# Substitutions in a nanobody against a DUF2283 protein

The target is a bacterial DUF2283 domain-containing protein.

Target sequence: MRLEYFPDTDTLYIQLTDVRGADAQEVAEDVVLDFDDKGNVIGIEIEHASRRMNLRDLHVSALPQAV

Starting nanobody, numbered sequentially rather than by an antibody scheme: EVQLVESGGGLVQPGGSLRLSCAASGRTDSIYAMAWFRQAPGQEREFVAGINWRRGVTLYADSVRGRFTNSRDNSKNTLYLQMNSLRAEDTAVYYCAATQKRITLESITEDTLDYWGQGTLVTVSS

Backbone model:
């Protein structure tokens, strides 16, 4: 899973899988889902991200990754 | 409501370079993705490169990958196409296009783009 923030457009992207996209859909204001050709969600785009969350504060617990 | 104007086309020798520009005006804050298409005489328009405006992520047609670079300047509402190592087969009218629709780059086709420029001619000939 990869998080990337784009300051010039205030956009946060959460890449769930490294799979080719086939479709995208705005499912709520400022939230766009990317889908593969089978309808699985592969990415989440959050627009105006600094208005919706504190970008300096990321808490992670219980993930299976060592580092 | 979005107007697109291409520039930078011209005549260049094989192996040369050109930089195309596409200036967007009007309701530019609604642009989600932009793309370059090209059309050679007697052929259909073909996809060259696309860009997600918010993330600056690009996708290239296989025929131009490694030679062309798509980029954008959000502050100037301008899309660029740097074309290097030009070949005779790159000769075409190059069109800039844009959409407000939420789409993936992989799904960009001629039909998914809402706004089109008038085109700029690139000729690669010795």
């Amino acid at each position: 899973m990869r998080l990337e923030y784009f300051p010039d457009t205030d956009t946060l992207y959460i890449q769930l899988t490294d799979v080719r996209g086939a479709d995208a859909q705005e499912v709520a204001e400022d939230v766009v889902l990317d889908f593969d050709d089978k309808g699985n969600v592969i990415g989440i785009e959050i627009e105006h991200a600094s208005r919706r969350m504190n970008l300096r504060d990321l808490h992670v617990s219980a993930l299976p990754q060592a580092v | 409501e979005v107007q697109l104007v291409e520039s930078g086309g011209g005549l260049v020798q094989p192996g040369g370079s050109l930089r195309l520009s596409c200036a967007a005006s009007g309701r530019t804050d609604s642009i989600y993705a932009m793309a370059w298409f090209r059309q050679a005489p007697g052929q259909e328009r073909e996809f060259v490169a696309g860009i997600n405006w918010r993330r600056g992520v690009t996708l290239y047609a296989d025929s131009v990958r490694g030679r062309f670079t798509n980029s954008r300047d959000n502050s100037k509402n301008t899309l660029y196409l740097q074309m290097n190592s030009l070949r005779a087969e790159d000769t075409a009218v190059y069109y800039c296009a844009a959409t407000q629709k939420r789409i993936t780059l992989e799904s960009i086709t001629e039909d998914t783009l809402d706004y089109w420029g008038q085109g700029t001619l690139v000729t690669v000939s010795s």

All structures and changes in binding here are predictions, not measurements.

## Mutant 1

The substitution p.Thr104His changes a CDR3 threonine that rests against the target's Gly21, Ala22 and Asp23. This binder is predicted to bind more strongly than the starting design and becomes the current lead.

His104 keeps those neighbours and reaches target Ala24, so the larger ring probably covers this strand better. Elsewhere, binder Asn52 and Arg54 gain contact with target Glu45, and binder Glu106 forms a salt bridge with target Arg20.

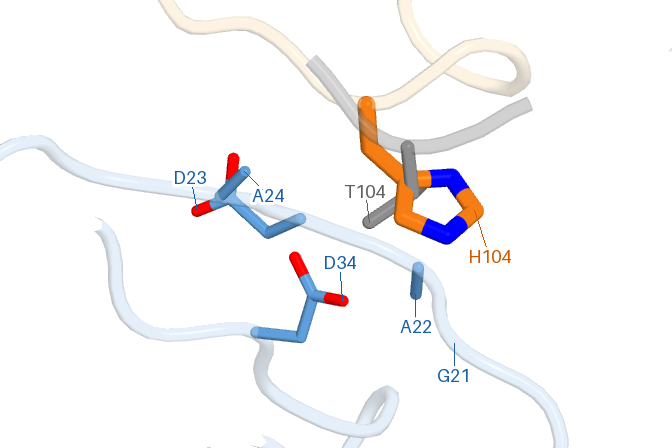
The p.Thr104His site, with the old side chain gray, the new one orange, and target Gly21 to Ala24 and Asp34 blue. In every panel, a dashed line is a polar contact in that particular model; only those that persist from model to model count as bonds in the text.

## Mutant 2

In p.Arg55Met/p.Arg102Asn/p.His104Arg/p.Ser107Ala, the CDR2 arginine at 55 lies against target Phe6 and Tyr13 and pairs with Asp34 and Glu45. In CDR3, Arg102 contacts target Glu26 and Val32 and pairs with Glu47, His104 covers target Gly21 to Ala24, and Ser107 grazes that stretch. Once these substitutions are in the sequence, predicted affinity is far lower.

No reliable binding mode emerges. Removing positive charges that face target carboxylates is a plausible cause, though no single substitution can be blamed.

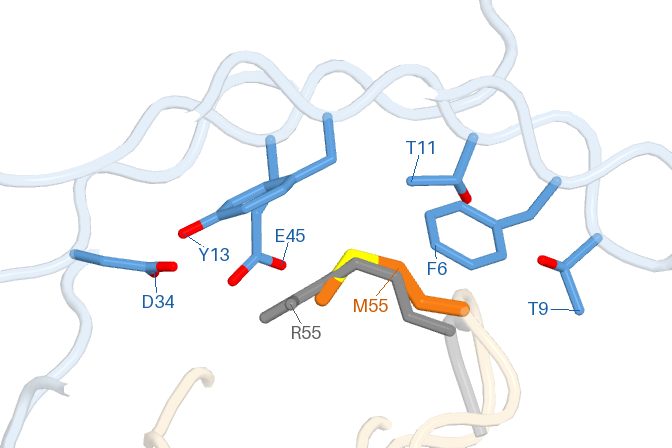
The p.Arg55Met site with target Phe6, Tyr13, Asp34 and Glu45.

## Mutant 3

The set p.Arg54Tyr/p.Arg102Val/p.Ser107Lys involves CDR2's Arg54, which hydrogen-bonds to target Thr9 and Thr11 and leans on Glu45 and Glu47. Binder Arg102 also meets Glu47, while Ser107 skims target Ala22 and Asp23. With these in place, the modelled binder falls far short of the current lead.

The complex is too uncertain to read. Neither tyrosine nor valine offers the charge that this acidic surface seems to favor.

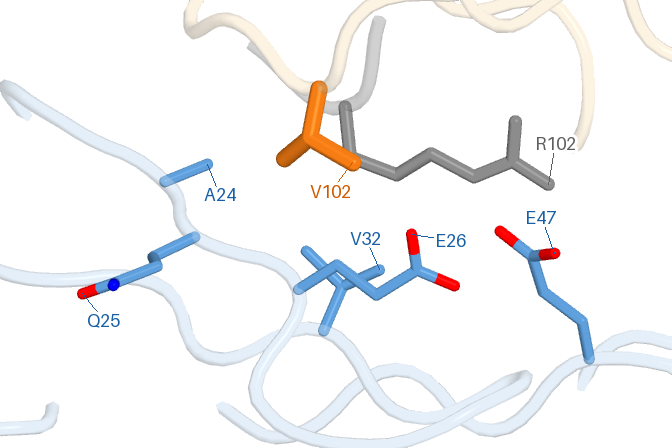
The p.Arg102Val site, laid onto the earlier design's pose, near target Glu26, Val32 and Glu47.

## Mutant 4

On its own, p.Arg102Leu replaces the arginine that lies across target Glu26 and Val32 and pairs with Glu47. This variant's predicted binding is far weaker than the current lead's.

There is no dependable pose, but the loss belongs to one position. Leucine could in principle supply nonpolar contact with target Val32, so the missing ingredient is probably the long, positively charged side chain.

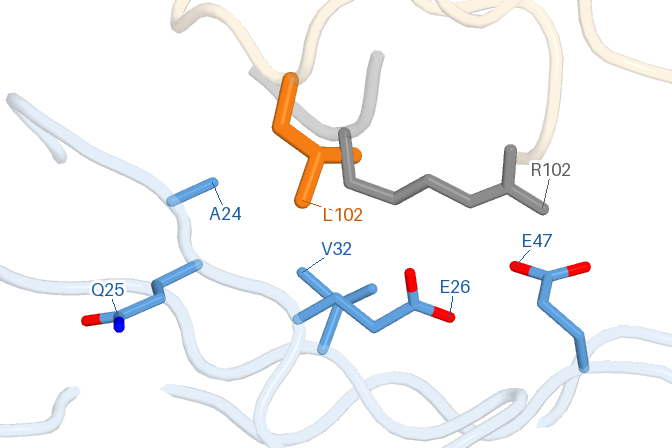
The p.Arg102Leu site with target Glu26, Val32 and Glu47.

## Mutant 5

The combination p.Tyr32Arg/p.Arg54Lys/p.Arg55Asp/p.Ile103Trp spans all three CDRs. Binder Tyr32, in CDR1, hydrogen-bonds to target Glu45; Arg54 engages target Thr9 and Thr11; Arg55 pairs with target Asp34 and Glu45; and Ile103 brushes target Ala24. This binder is computed to bind much more weakly than the current lead.

Its placement is uncertain. Aspartate at 55 would face the acids that arginine paired with, making repulsion one likely contributor.

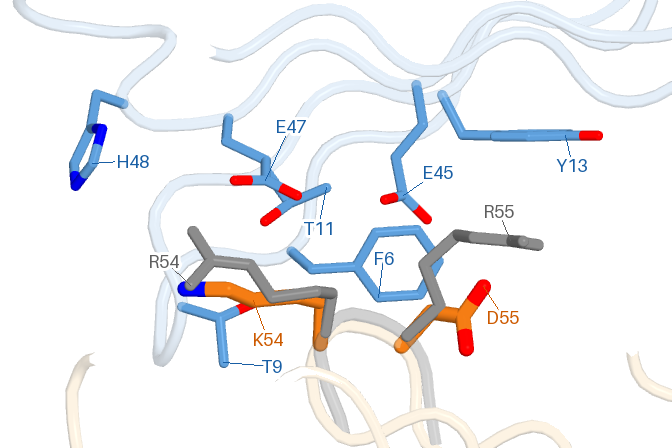
The p.Arg54Lys/p.Arg55Asp sites, laid onto the earlier design's pose, near target Thr9, Thr11, Tyr13, Glu45 and Glu47.

## Mutant 6

Next is p.Asn52Ser/p.Arg102Lys/p.Glu106Asn/p.Ser107Ala. Binder Asn52, in CDR2, hydrogen-bonds to target Glu45, Arg102 and Glu106 pair with target Glu47 and Arg20 respectively, and Ser107 grazes target Ala22 and Asp23. Once these substitutions are made, predicted affinity is higher, and all four pass into the current lead.

Lys102 bridges to both Glu26 and Glu47 of the target while staying against Val32. Asn106 trades the salt bridge for a hydrogen bond to the target's Gly21 backbone, Ser52 makes no lasting contact, and Ala107 remains peripheral. Binder His104 now reaches target Asp34, and Arg54 shifts its packing from target Glu45 to Thr9. Lysine evidently preserves the charge that leucine lacked, but the gain belongs to the set.

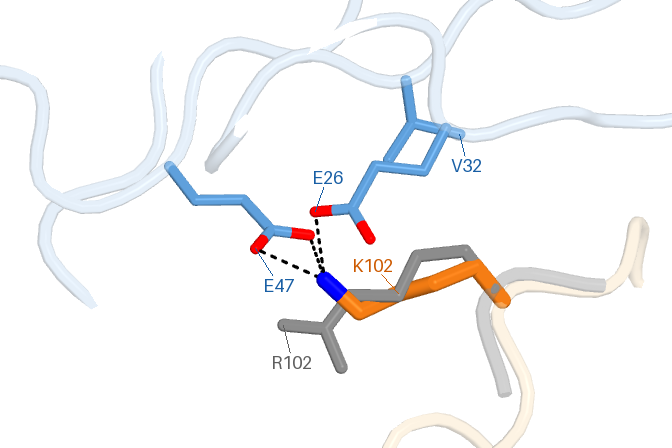
The p.Arg102Lys site with target Glu26, Val32 and Glu47.

## Mutant 7

The set p.Ser52Asn/p.Gln100Asp/p.His104Thr/p.Asn106Glu restores three starting residues and adds an acid to CDR3. Binder Ser52 and Gln100 have no stable partners, His104 covers target Gly21 to Asp23 and Asp34, and Asn106 bonds to target Gly21. With these in place, the binder is expected to underperform the current lead by a wide margin.

Thr104 contacts target Ala22 to Ala24 but misses Gly21 and Asp34, while Glu106 regains target Arg20. Binder Asn52 only grazes the target, Asp100 stays free, and Arg54 loses some hydrogen bonding to target Thr9 and Thr11. That loosening, along with extra negative charge near an acidic surface, may explain the drop.

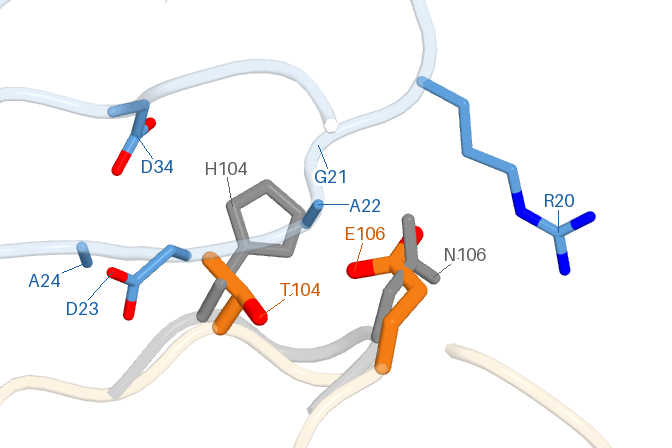
The p.His104Thr/p.Asn106Glu sites with target Arg20 to Ala24 and Asp34.

## Mutant 8

In p.Tyr32Ser/p.Arg54Ile/p.Arg55Tyr/p.Asn106Tyr, the outgoing Tyr32 and Arg55 share target Glu45, Arg54 holds target Thr9, Thr11 and Glu47, and Asn106 bonds to target Gly21. The variant's modelled binding falls far below that of the current lead.

No trustworthy pose results. Both CDR2 charges disappear and serine is much shorter than tyrosine, so the polar network around the target glutamates probably cannot form.

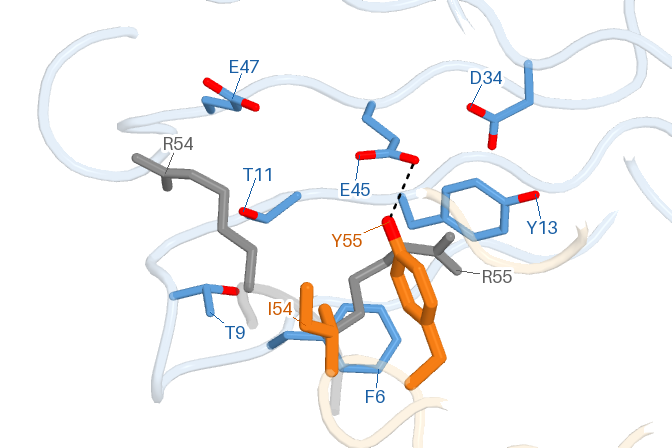
The p.Arg54Ile/p.Arg55Tyr sites with target Phe6, Thr11, Tyr13, Asp34, Glu45 and Glu47.

## Mutant 9

The substitutions p.Asp29Ser/p.Ala33Val/p.Leu59Thr alter two CDR1 residues and one in CDR2, none in sustained contact with the target. This binder is predicted to bind about as strongly as the current lead, which is retained.

The new side chains also stay clear of the target, which likely explains why these modest changes are tolerated.

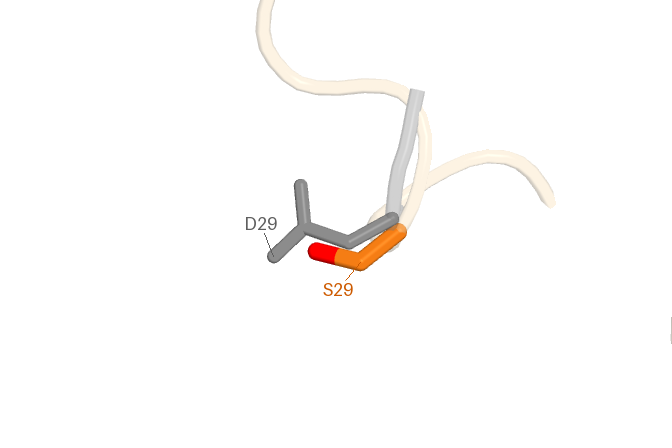
The p.Asp29Ser site, with no target residue close enough to draw.

## Mutant 10

With p.Tyr32Thr/p.Arg55Tyr/p.Lys102Tyr/p.Asn106Glu, the binder changes Tyr32 and Arg55 at target Glu45, Lys102 between target Glu26 and Glu47, and Asn106 at target Gly21. Once they are in the sequence, computed affinity is much lower.

The new contacts cannot be assigned. Losing two positive charges while adding a negative one would plausibly be a poor match for this carboxylate-rich face.

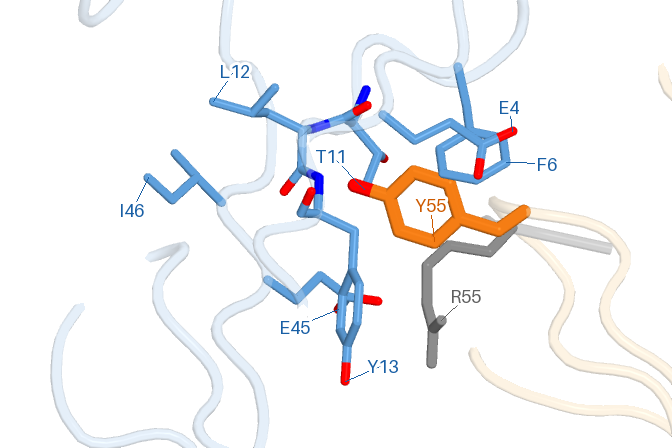
The p.Arg55Tyr site, laid onto the earlier design's pose, near target Phe6, Tyr13 and Glu45.

## Mutant 11

The single substitution p.Arg54Tyr replaces an arginine that hydrogen-bonds to target Thr9 and Thr11 and forms a salt bridge with Glu47. With it in place, the modelled binder trails the current lead badly.

Tyr54 keeps the main-chain hydrogen bond to target Thr9 and still lies against Thr11 and Glu47. Gone are the salt bridge and the bonds to target Thr11 and the Thr9 backbone, and framework Asn74 loses its bond to target Asp8. Filling the space appears insufficient without the charge and hydrogen-bond donors of the guanidinium group.

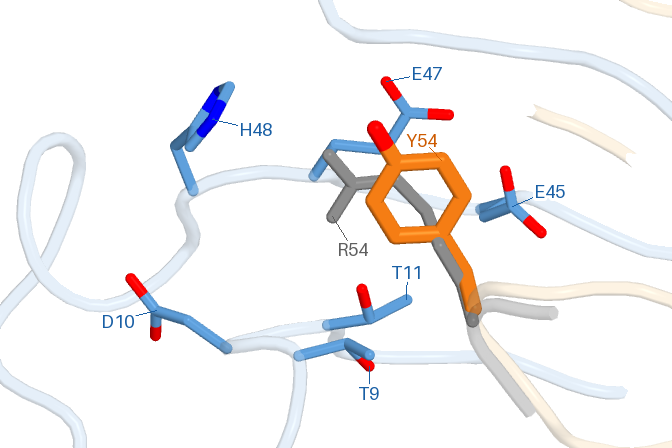
The p.Arg54Tyr site with target Thr9, Thr11, Glu45 and Glu47.

## Mutant 12

The set p.Tyr32Asp/p.Arg54Ile/p.Asn106Leu replaces hydrogen-bonding partners of target Glu45, of Thr9 and Thr11, and of Gly21, respectively. This variant's predicted binding is far poorer than the current lead's.

The binder finds no convincing orientation. Aliphatic side chains at 54 and 106 cannot hydrogen-bond, and Asp32 would bring a like charge toward target Glu45, so any of the three may contribute.

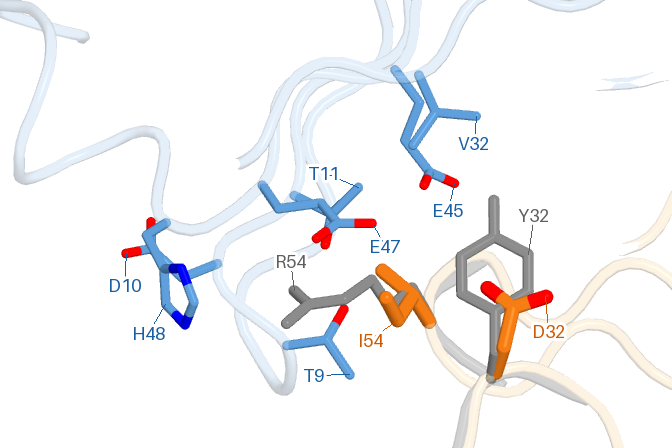
The p.Tyr32Asp/p.Arg54Ile sites, laid onto the earlier design's pose, near target Thr9, Thr11, Glu45 and Glu47.

## Mutant 13

In p.Tyr32Phe/p.Arg54Trp/p.Arg55Asp/p.Lys102Tyr, the outgoing residues together engage the target's Glu26, Asp34, Glu45 and Glu47. This binder is expected to bind far more weakly than the current lead.

Its pose is unresolved. The hydroxyl at 32 and three positive charges are all removed, and aromatic bulk presumably cannot compensate on so polar a surface.

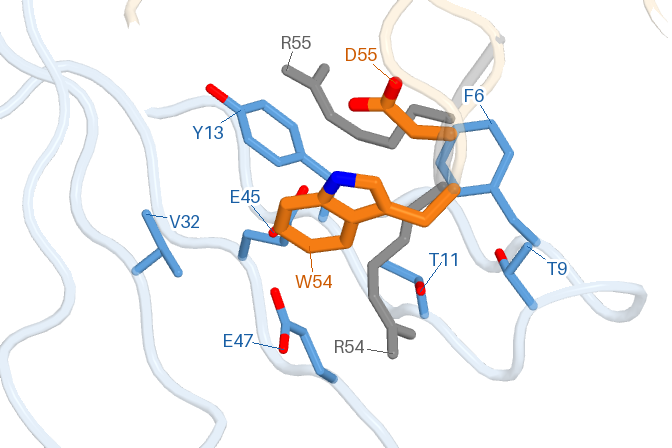
The p.Arg54Trp/p.Arg55Asp sites, laid onto the earlier design's pose, near target Phe6, Thr11, Tyr13, Glu45 and Glu47.

## Mutant 14

The substitutions p.Gln100Ser/p.Ile103Tyr/p.Asp114Ala all fall in CDR3, where Ile103 brushes target Ala24 and the other two have no persistent partner. Once they are in the sequence, predicted affinity is higher, and this mutant becomes the current lead.

Tyr103 still only grazes target Ala24, and Ser100 and Ala114 remain unengaged, so the contacts do not explain the gain. A better-organized loop or the removal of a negative charge is possible, but both are conjecture.

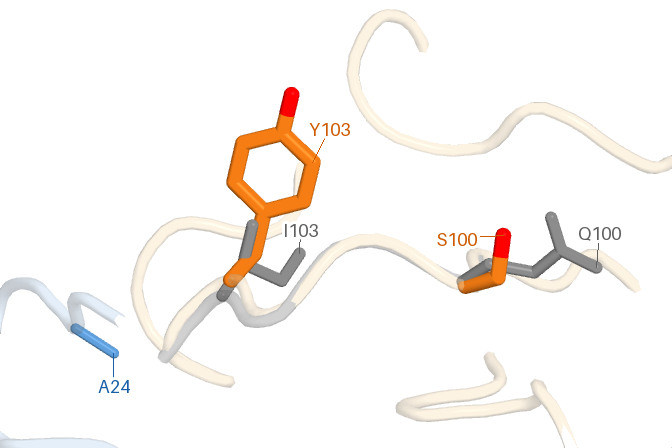
The p.Gln100Ser/p.Ile103Tyr sites with target Ala24.

## Mutant 15

Taken alone, p.Tyr32Arg exchanges the CDR1 tyrosine that rests on target Glu45 and hydrogen-bonds to it. With arginine in place, the binder is predicted to fall far behind the current lead.

Arg32 pairs with target Glu47 instead of Glu45, and binder Lys102 loses its own bridge to Glu47. The new cation seems to compete for an acid that already has partners while abandoning the tyrosine's role. Even on an acidic face, the position of a positive charge appears to matter.

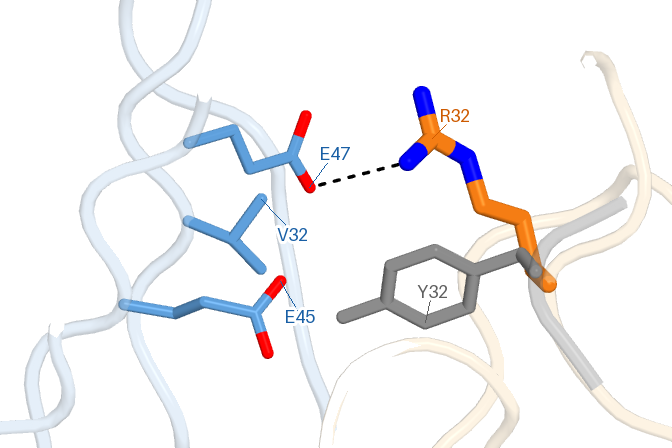
The p.Tyr32Arg site with target Val32, Glu45 and Glu47.

## Mutant 16

The set p.Lys102Arg/p.His104Ser/p.Asn106Glu/p.Ala107Ser reworks CDR3. Lys102 pairs with target Glu26 and Glu47, His104 covers target Gly21 to Asp23 and Asp34, Asn106 meets target Arg20 and Gly21, and Ala107 skims target Ala22. The variant's computed binding is much weaker than the current lead's.

Locally the contacts look reasonable: Arg102 keeps the salt bridges, Ser104 hydrogen-bonds to the target's Ala22 backbone, and Glu106 pairs with target Arg20. However, serine covers less surface, binder Tyr32 leaves target Glu45, and binder Asn74 loses its bond to target Asp8. As in mutant 7, a small residue at 104 with glutamate at 106 accompanies losses elsewhere, suggesting that the whole nanobody sits less well.

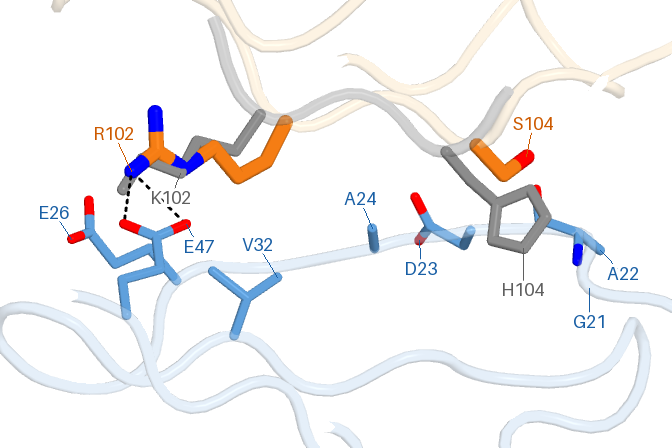
The p.Lys102Arg/p.His104Ser sites with target Gly21 to Ala24, Glu26, Val32 and Glu47.

## Mutant 17

In p.Tyr32Asn/p.Arg54Ser/p.His104Trp, the binder changes its partners for target Glu45, for Thr9, Thr11 and Glu47, and for the stretch from Gly21 to Asp23. Once these are introduced, expected affinity is far lower.

No pose is well supported. Asparagine and serine are probably too short to maintain the old interactions, and the effect of tryptophan cannot be separated from theirs.

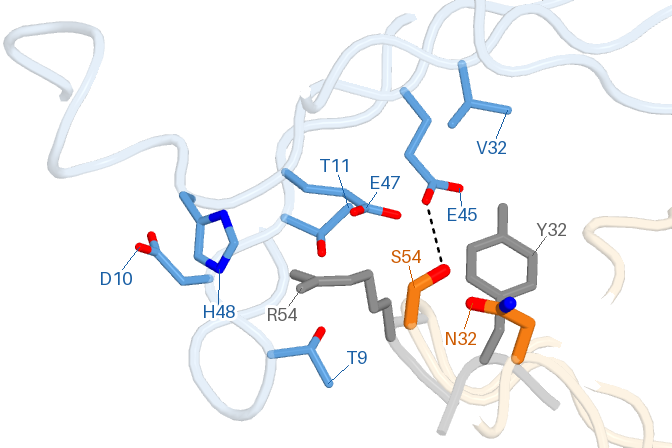
The p.Tyr32Asn/p.Arg54Ser sites with target Thr9, Thr11, Glu45 and Glu47.

## Mutant 18

The combination p.Arg55Val/p.His104Ser/p.Asn106Tyr replaces the arginine spanning target Phe6, Tyr13, Asp34 and Glu45, plus two CDR3 residues lying along target Arg20 to Asp23. With these in place, the modelled binder greatly underperforms the current lead.

The new interface cannot be placed with confidence. Valine has neither arginine's reach nor its charge, and the CDR3 substitutions may add to the loss.

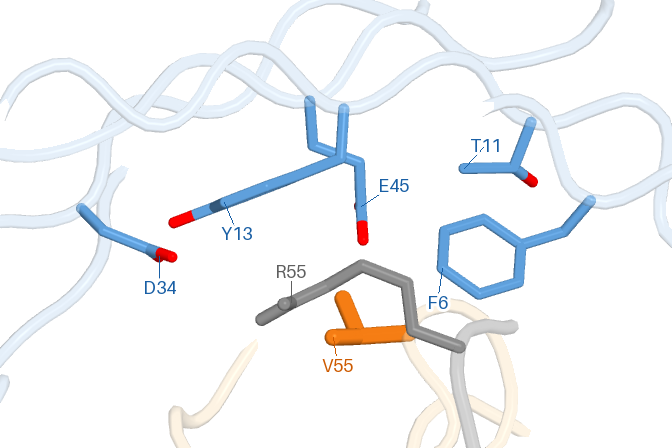
The p.Arg55Val site, laid onto the earlier design's pose, near target Phe6, Tyr13, Asp34 and Glu45.

## The final design and what the target favors

The best design is mutant 14, which accumulates p.Asn52Ser/p.Gln100Ser/p.Arg102Lys/p.Ile103Tyr/p.Thr104His/p.Glu106Asn/p.Ser107Ala/p.Asp114Ala. It is predicted to bind far better than the starting nanobody, through a confidently modelled interface.

Final sequence: EVQLVESGGGLVQPGGSLRLSCAASGRTDSIYAMAWFRQAPGQEREFVAGISWRRGVTLYADSVRGRFTNSRDNSKNTLYLQMNSLRAEDTAVYYCAATSKKYHLNAITEDTLAYWGQGTLVTVSS

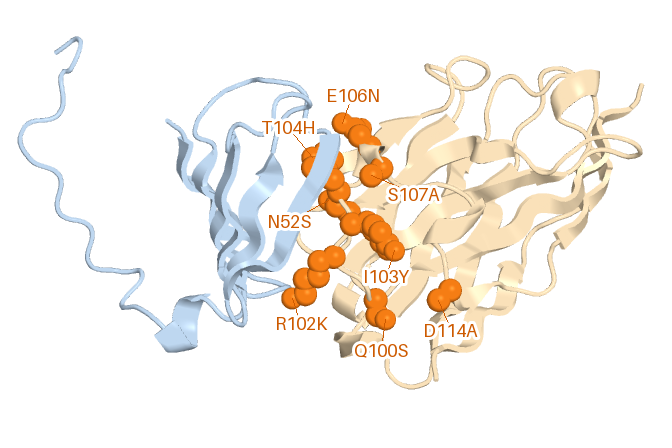
The final complex, with the target pale blue, the binder pale orange, and side chains that differ from the start as orange spheres.

The predictions favor long, positively charged side chains placed precisely against the target's Glu26, Asp34, Glu45 and Glu47. Single substitutions give the clearest support to three binder positions: arginine at 54, hydrogen-bonding to target Thr9 and Thr11 and pairing with Glu47; lysine or arginine at 102, between target Glu26 and Glu47; and tyrosine at 32, as a neutral partner for target Glu45. Binder Arg55, which combines salt bridges with packing against target Phe6 and Tyr13, also looks important, although it is only ever replaced alongside other residues.

Along target Arg20 to Asp23, the predictions prefer histidine to threonine at binder position 104. Asn106 offers a hydrogen bond to the target backbone there, though its benefit is never isolated. Framework Arg72 and Asn74 hold target Asp8 and remain untested.

The models disfavor designs that put uncharged or acidic residues at binder positions 54, 55 or 102, arginine at 32, or a small residue at 104 together with glutamate at 106. They leave more room at the margins, such as binder positions 29, 33, 59, 100, 103 and 114, provided the central polar network stays intact.